# Tuning a minibinder against a bacterial nitrite transporter

The target is a bacterial protein annotated as a nitrite transporter, possibly just one domain of it, and the binder is a 63-residue minibinder with three helices.

Target sequence: MIDHNKYLAGRYLEGGRVWPFVDCYGLVLEVRRDLGLPDWPEWADIRAGDGSMVEVAGKWFPTLTPCEPEEGALIALYQGSEMRHVGVVVRCGASLEAMEITQKQRTICLPLHRLKRRFVRVEYYK

Starting design: QGFNYTLAQYAAMTDAEFDEVKEAAAREQYRRLRRAGVSEERTQEIVAAFRELAPELGEELRQ

This is the structural model for those sequences.
Amino acid sequence: MIDHNKYLAGRYLEGGRVWPFVDCYGLVLEVRRDLGLPDWPEWADIRAGDGSMVEVAGKWFPTLTPCEPEEGALIALYQGSEMRHVGVVVRCGASLEAMEITQKQRTICLPLHRLKRRFVRVEYYK
Amino acid sequence: QGFNYTLAQYAAMTDAEFDEVKEAAAREQYRRLRRAGVSEERTQEIVAAFRELAPELGEELRQ
């Protein structure tokens, strides 16, 4: 079981991959590492704002396995046709939640059903 | 490797101590980027952002 208190110390940094200084994908990698899941590529040179994140998602997500929500799964979050953000599924007691970090917010967790109120399309990958 | 301090530990850091964490994190990020084949120019752009992070986390957490 991961220590959710650790992730409260996260600080958003675009392109960041060294805990606690991470972007949305850096958080996914850190949670996966703490869960003991296989390493994923760092994609250390991507940025959300210049289209490189969309490009990498288009090339890389097809190599992953689409899934229902499960602990450690990547959450892909779309507005329109463009993937805008990623998060990670975590276990909170008996339930699964979305954990995410953004430029304007610290690390937060929210119920998975809340994601579809804010994003047109939500996908999970393992 | 990362820096797994708790929120309370970050809140207790002086600005100088937090700057040391930022600098160490920047050096590790530099190493990882270069090992991954990212160009020096792109690596410097990413690493420079580390050094501009303010230590507000510690202040906010100290109440």
């Amino acid at each position: 079981m991961i220590d959710h208190n650790k992730y409260l110390a996260g600080r958003y940094l675009e392109g960041g991959r060294v805990w606690p200084f991470v972007d949305c994908y850096g958080l996914v990698l850190e949670v996966r590492r703490d869960l003991g899941l296989p390493d994923w590529p760092e994609w250390a040179d991507i940025r959300a704002g210049d289209g490189s994140m969309v490009e990498v998602a288009g090339k890389w997500f097809p190599t992953l396995t689409p899934c229902e929500p499960e602990e450690g799964a990547l959450i892909a979050l779309y507005q329109g046709s463009e993937m805008r953000h990623v998060g990670v599924v975590v276990r909170c007691g008996a339930s699964l939640e979305a954990m995410e970090i953004t430029q304007k917010q610290r690390t937060i967790c929210l119920p998975l059903h809340r994601l579809k109120r804010r994003f047109v399309r939500v996908e999970y990958y393992k | 490797q990362g820096f797994n301090y708790t929120l309370a530990q970050y809140a207790a850091m002086t600005d100088a101590e937090f700057d040391e964490v930022k600098e160490a994190a920047a050096r590790e990020q530099y190493r990882r980027l270069r090992r991954a084949g990212v160009s020096e120019e792109r690596t410097q752009e990413i690493v420079a952002a580390f050094r501009e992070l303010a230590p507000e986390l510690g202040e906010e957490l100290r109440q």

Every structure here is a prediction, and every verdict on binding is computed from those models rather than measured.

The starting design sits mainly on a target loop running from Arg11 to Phe21. The binder's Phe18, Val21, Lys22, Ala25, Phe50 and Leu53 gather around target Phe21, while its Gln29 and Arg32 hydrogen-bond to the loop's backbone. Helix 1 rests against target Leu8 and Ala9, and salt bridges link binder Arg32 to target Glu42 and binder Glu60 to target Arg106. Each step modifies the best design so far and is compared with it.

1. N4D and F50A together are predicted to bind worse. Binder Asn4, in the opening loop, only grazes target Lys6 and Trp19, while Phe50 on helix 3 lies against target Leu13 and Phe21. The variant cannot be placed reliably on the target, and this step cannot separate the two substitutions. The starting design stays.

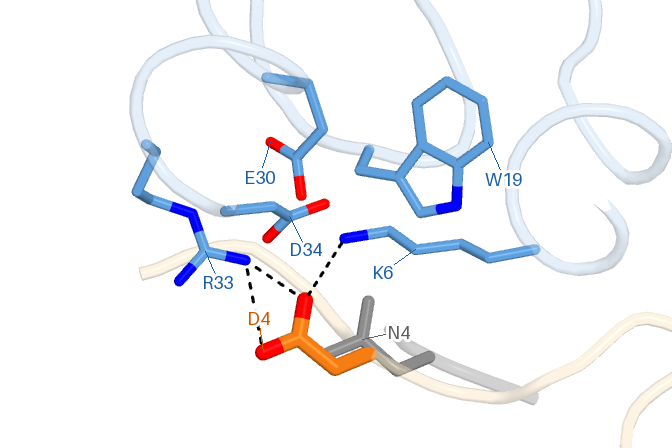
N4D with target Lys6, Trp19, Glu30, Arg33 and Asp34; in the close-ups the old side chain is gray, the new one orange and the target's residues blue. The close-ups each come from a single predicted structure, whose polar contacts are dashed; the text counts only contacts that most of the models share.

2. G2N leaves predicted binding about the same. Binder Gly2 brushes target Val18 and Trp19, and asparagine finds no lasting partner. Contacts shift elsewhere, with binder Glu60 gaining a salt bridge to target Arg11 and binder Phe3 losing its backbone hydrogen bond to target Trp19. The substitution is not kept.

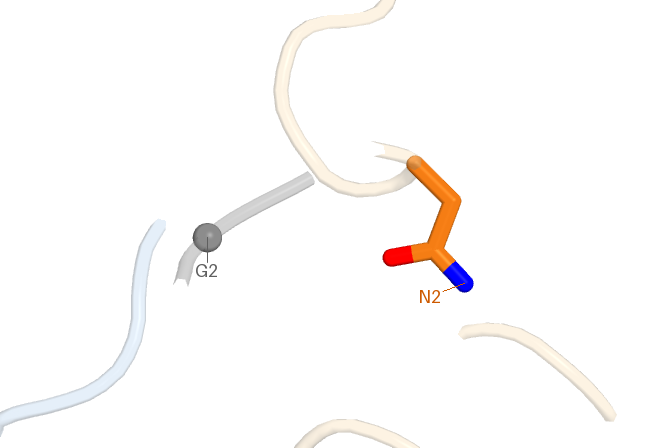
G2N, with the old binder laid onto the new pose and no target residue close enough to draw.

3. With Q29M, the design is expected to be a weaker binder. Gln29 on helix 2 hydrogen-bonds to the backbone of target Gly15, Arg17 and Val18. Methionine has a similar reach but lacks the amide that makes those bonds, which may be why no dependable pose emerges. Glutamine stays.

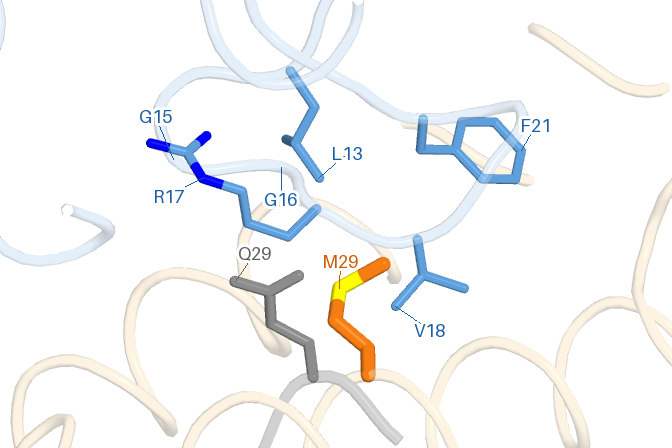
Q29M beside target Leu13, Gly15, Gly16, Arg17, Val18 and Phe21.

4. The predicted effect of Q29L is negative. Leucine offers a branched hydrocarbon to the same stretch of target backbone, and again the binder's placement is uncertain. Both hydrophobic replacements are dropped, and together they suggest that filling this space cannot make up for lost hydrogen bonds.

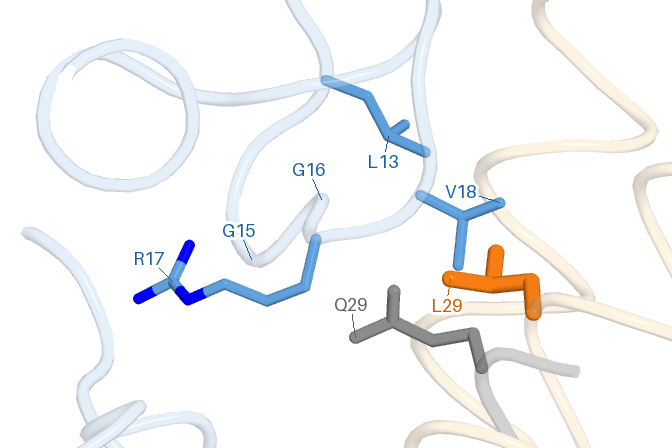
Q29L beside target Leu13 and Gly15 through Val18.

5. F3I has an essentially neutral predicted effect. Phe3 in the binder's opening loop leans on target Pro20 and shares a backbone hydrogen bond with target Trp19, whereas isoleucine only skims Trp19. Those contacts appear dispensable, but with no gain, Phe3 remains.

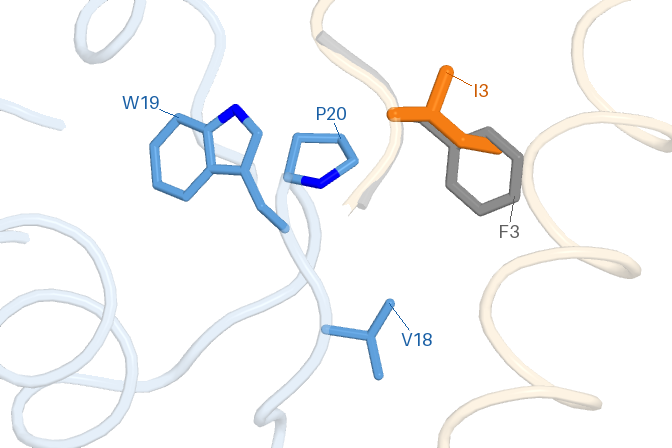
F3I with target Val18, Trp19 and Pro20.

6. L53Y is predicted to bind about as well as the best design so far. Leu53 on helix 3 touches target Leu13 and Phe21. Tyrosine keeps the first contact and trades the second for target Gln103, apparently an even exchange. Leucine is retained.

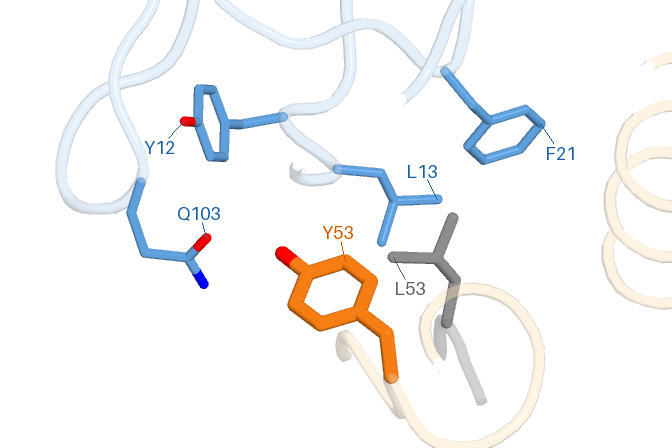
L53Y among target Tyr12, Leu13, Phe21 and Gln103.

7. L7K is expected to give a weaker binder. Leu7 on helix 1 nestles against target Leu8 and Ala9, and the lysine variant has no convincing bound arrangement. A likely reason is that these nonpolar side chains cannot compensate a charge for the water it gives up. Leu7 stays.

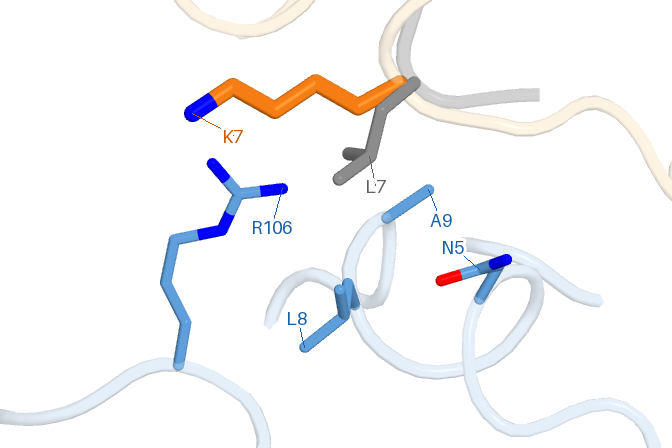
L7K near target Asn5, Leu8, Ala9 and Arg106.

8. Combining R32D with L57D has a strongly negative predicted effect. Arg32 on helix 2 pairs with target Glu42 and bonds to the backbone of target Arg17, while Leu57 on helix 3 lies along target Arg11. Aspartate at 32 would shorten the reach and could repel Glu42, but the pose is unreliable and either substitution may be responsible. Both are discarded.

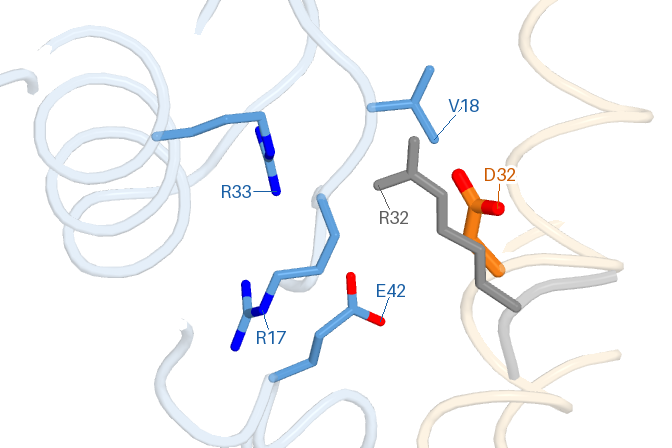
R32D, with the variant laid onto the earlier design's pose, beside target Arg17, Val18, Arg33 and Glu42.

9. F50A on its own is predicted to bind far better. Alanine keeps the contact with target Leu13 and gives up the one with target Phe21. Binder Gln29 exchanges its hydrogen bond to the target backbone at Gly15 for one at Phe21, and binder Arg32 and Ala36 settle against target Glu42. Removing the ring may let this design seat itself more comfortably. F50A is carried forward, and its result points to N4D as the liability in step 1.

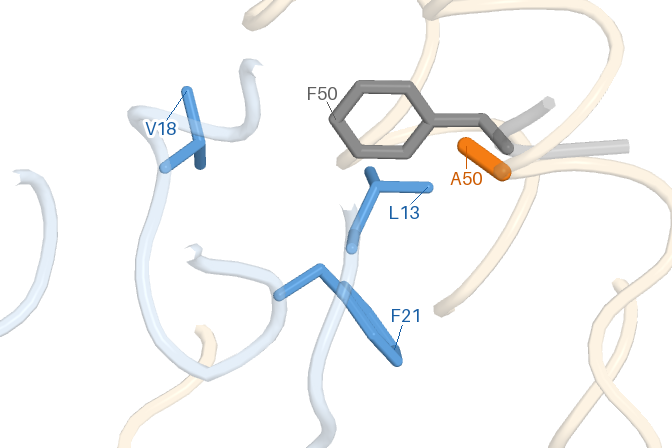
F50A with target Leu13, Val18 and Phe21.

10. With Y10E and R42K, the design is predicted to bind far worse. Tyr10 on helix 1 covers target Ala9 and Pro20, whereas glutamate forms salt bridges with target Arg11 and Arg106. On helix 3, Arg42 bonds to the target backbone at Ala44 and Ile46, and lysine bonds at Asp45 instead. Binder Gln29 also loses its bonds to target Val18 and Phe21. The new salt bridges seem not to repay the losses, though neither substitution can be singled out. Neither is kept.

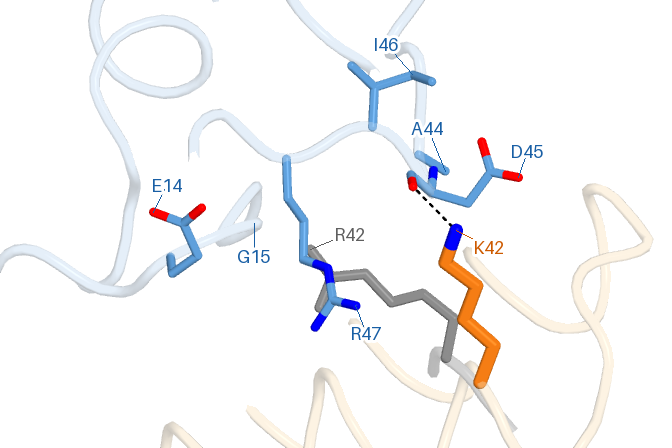
R42K near target Glu14, Gly15 and Ala44 through Arg47.

11. A50D is expected to make a much weaker binder. Binder Ala50 touches target Leu13, and with aspartate no trustworthy pose is found. Pressing a carboxylate against a hydrophobic side chain is probably costly, so being smaller than phenylalanine is not enough. Alanine stays.

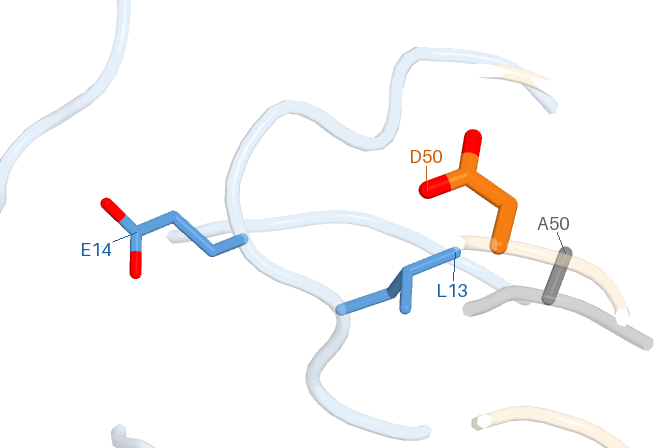
A50D beside target Leu13 and Glu14.

12. For R32K, the predicted effect is strongly negative. Lysine preserves the hydrogen bond to target Arg17 and the contacts with target Val18 and Glu42, even forming a salt bridge with the latter, so the local contacts do not explain the result. Farther off, binder Tyr10 leaves target Pro20, and binder Phe18 and Ala25 leave target Phe21, hinting at a shift in seating. Arginine is retained.

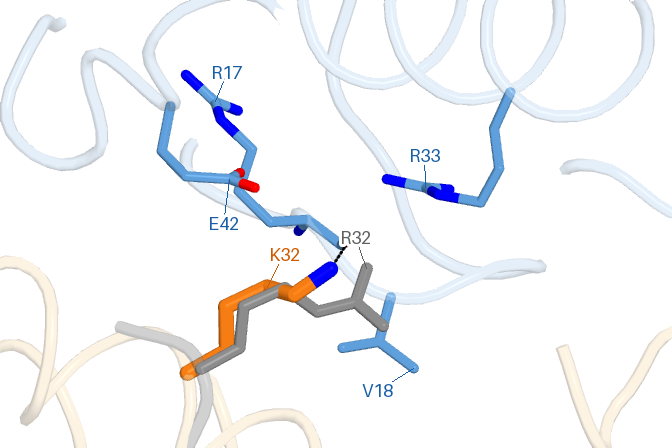
R32K with target Arg17, Val18, Arg33 and Glu42.

13. F18M is predicted to bind much worse. Phe18 on helix 2 meets target Phe21, and the methionine variant cannot be positioned with confidence. The rigid aromatic ring may support that contact, or the binder's own fold, in a way a flexible chain cannot. Phe18 remains.

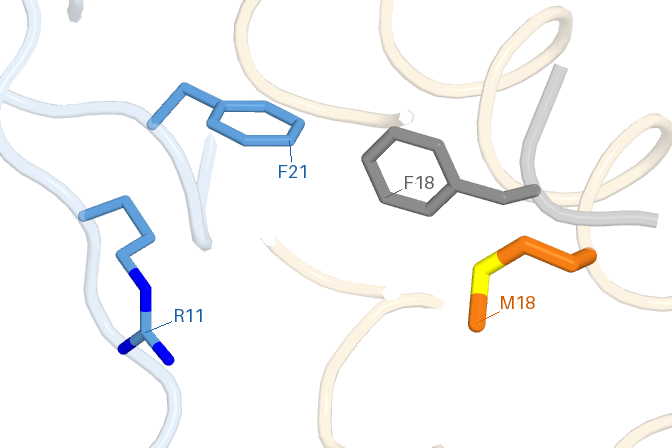
F18M near target Arg11 and Phe21.

14. A25I is expected to be a stronger binder. Ala25 on helix 2 reaches only target Phe21, while isoleucine spans both Pro20 and Phe21, plausibly burying more nonpolar surface. Binder Asn4 gains a hydrogen bond to target Lys6 and binder Thr6 meets target Asn5, although binder Tyr10 and Phe18 lose touch with target Pro20 and Phe21, respectively. A25I joins F50A in the best design so far.

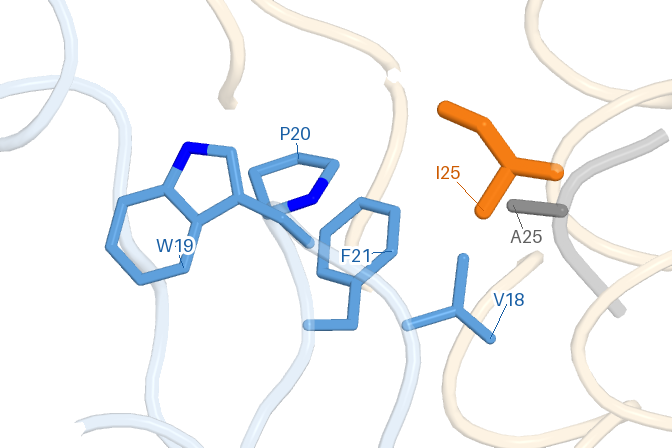
A25I against target Val18, Trp19, Pro20 and Phe21.

15. Q29E has a large negative predicted effect. Binder Gln29 now bonds to the backbone of target Arg17, Val18 and Phe21, and glutamate keeps only the bond to Arg17. The two side chains are nearly identical in shape, but a charged carboxylate cannot donate hydrogen bonds, which this loop appears to require. Glutamine stays.

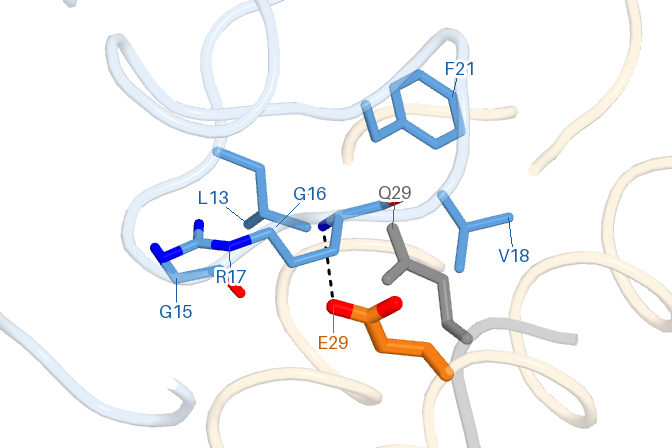
Q29E beside target Leu13, Gly15 through Val18, and Phe21.

16. The N4W variant is predicted to bind far worse. Tryptophan still touches target Lys6 but loses asparagine's hydrogen bond to it. Salt bridges from binder Arg42 to target Asp45 and from binder Glu56 to target Arg11 also disappear, so the bulky ring may disturb more than its own neighborhood. Asn4 is kept.

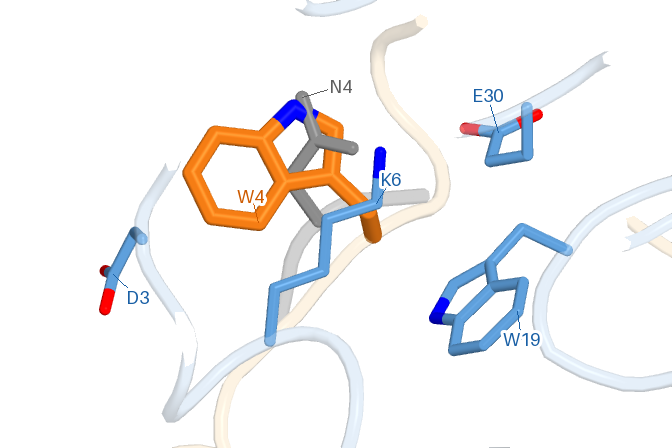
N4W with target Asp3, Lys6, Trp19 and Glu30.

17. The predicted effect of G2R with P55D is positive. Binder Gly2 has no stable partner, whereas arginine lies along target Arg33 and forms salt bridges with target Glu30 and Asp34, despite the positive charge of target Lys6 nearby. Position 55 on helix 3 makes no lasting target contact before or after, though replacing proline could steady the helix. The salt bridges are an appealing explanation, but neither substitution is tested alone. Both are carried forward.

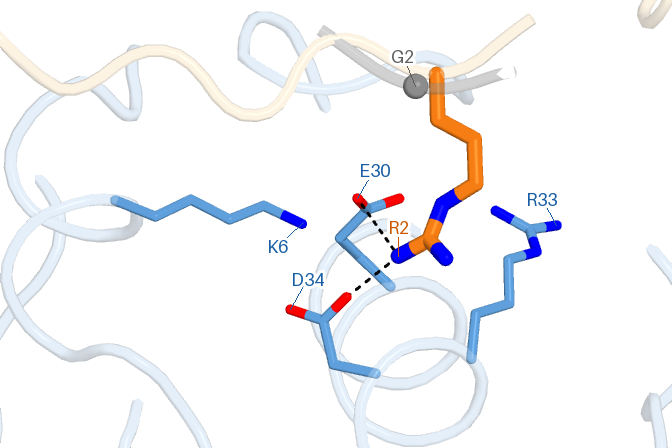
G2R with target Lys6, Glu30, Arg33 and Asp34.

18. R32K and A50F together leave predicted binding roughly unchanged. Lysine gives up arginine's salt bridge to target Glu42 but touches target Arg17 and bonds to its backbone. Phenylalanine rests on target Phe21, which Ala50 now only grazes. Earlier comparisons strongly favored Arg32 and Ala50, so those preferences seem to depend on each other or on the rest of the design. The pair is not adopted.

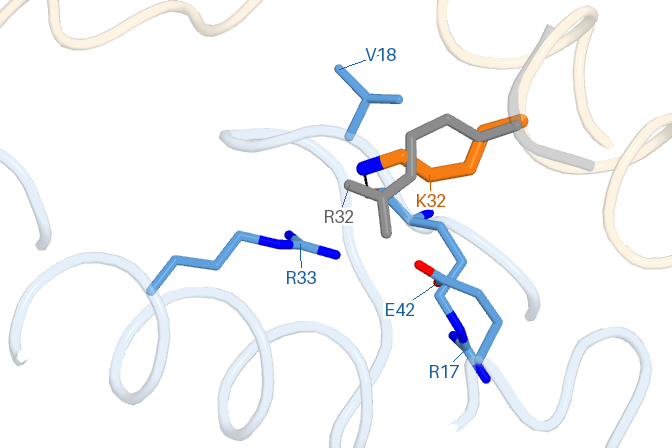
R32K beside target Arg17, Val18, Arg33 and Glu42.

The best design overall comes from step 17. It carries G2R, A25I, F50A and P55D, has a confidently modelled interface, and is predicted to bind far better than the start.

Final sequence: QRFNYTLAQYAAMTDAEFDEVKEAIAREQYRRLRRAGVSEERTQEIVAAARELADELGEELRQ

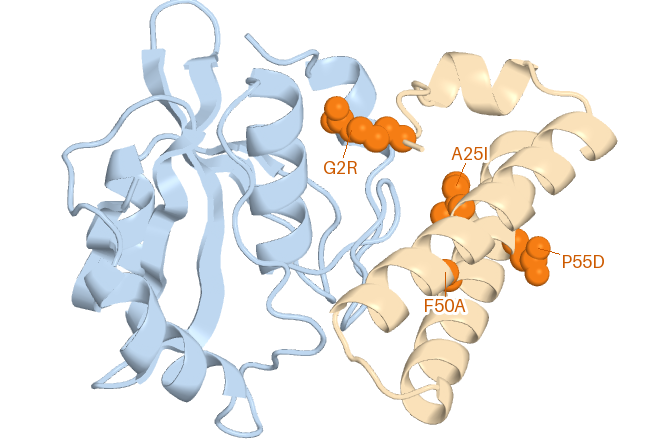
The whole final complex, with the target pale blue, the binder pale orange and the side chains that differ from the start as orange spheres.

So what does this target want from a binder? At the center, the predictions favor glutamine at binder position 29, where a neutral amide can bond to the backbone of target Arg17, Val18 and Phe21. Around it they favor nonpolar side chains: isoleucine at 25 against target Pro20 and Phe21, leucine at 7 against target Leu8 and Ala9, and phenylalanine over methionine at 18. Alanine at 50 and arginine at 32, the latter facing target Glu42, are the best-supported choices, although phenylalanine and lysine are tolerated together in the final background.

At the edge, the models favor asparagine at binder position 4 for its hydrogen bond to target Lys6. They also favor arginine at 2, reaching target Glu30 and Asp34, at least when paired with aspartate at 55. Positions 3 and 53 accept the one alternative tried at each.

The predictions argue against hydrophobic or acidic replacements for the binder's Gln29, lysine at 7, aspartate at 50, and a bulky or acidic residue at 4. They also disfavor the pairs Y10E with R42K and R32D with L57D. Added salt bridges appear useful only when the central hydrogen bonds and the nonpolar fit around them survive.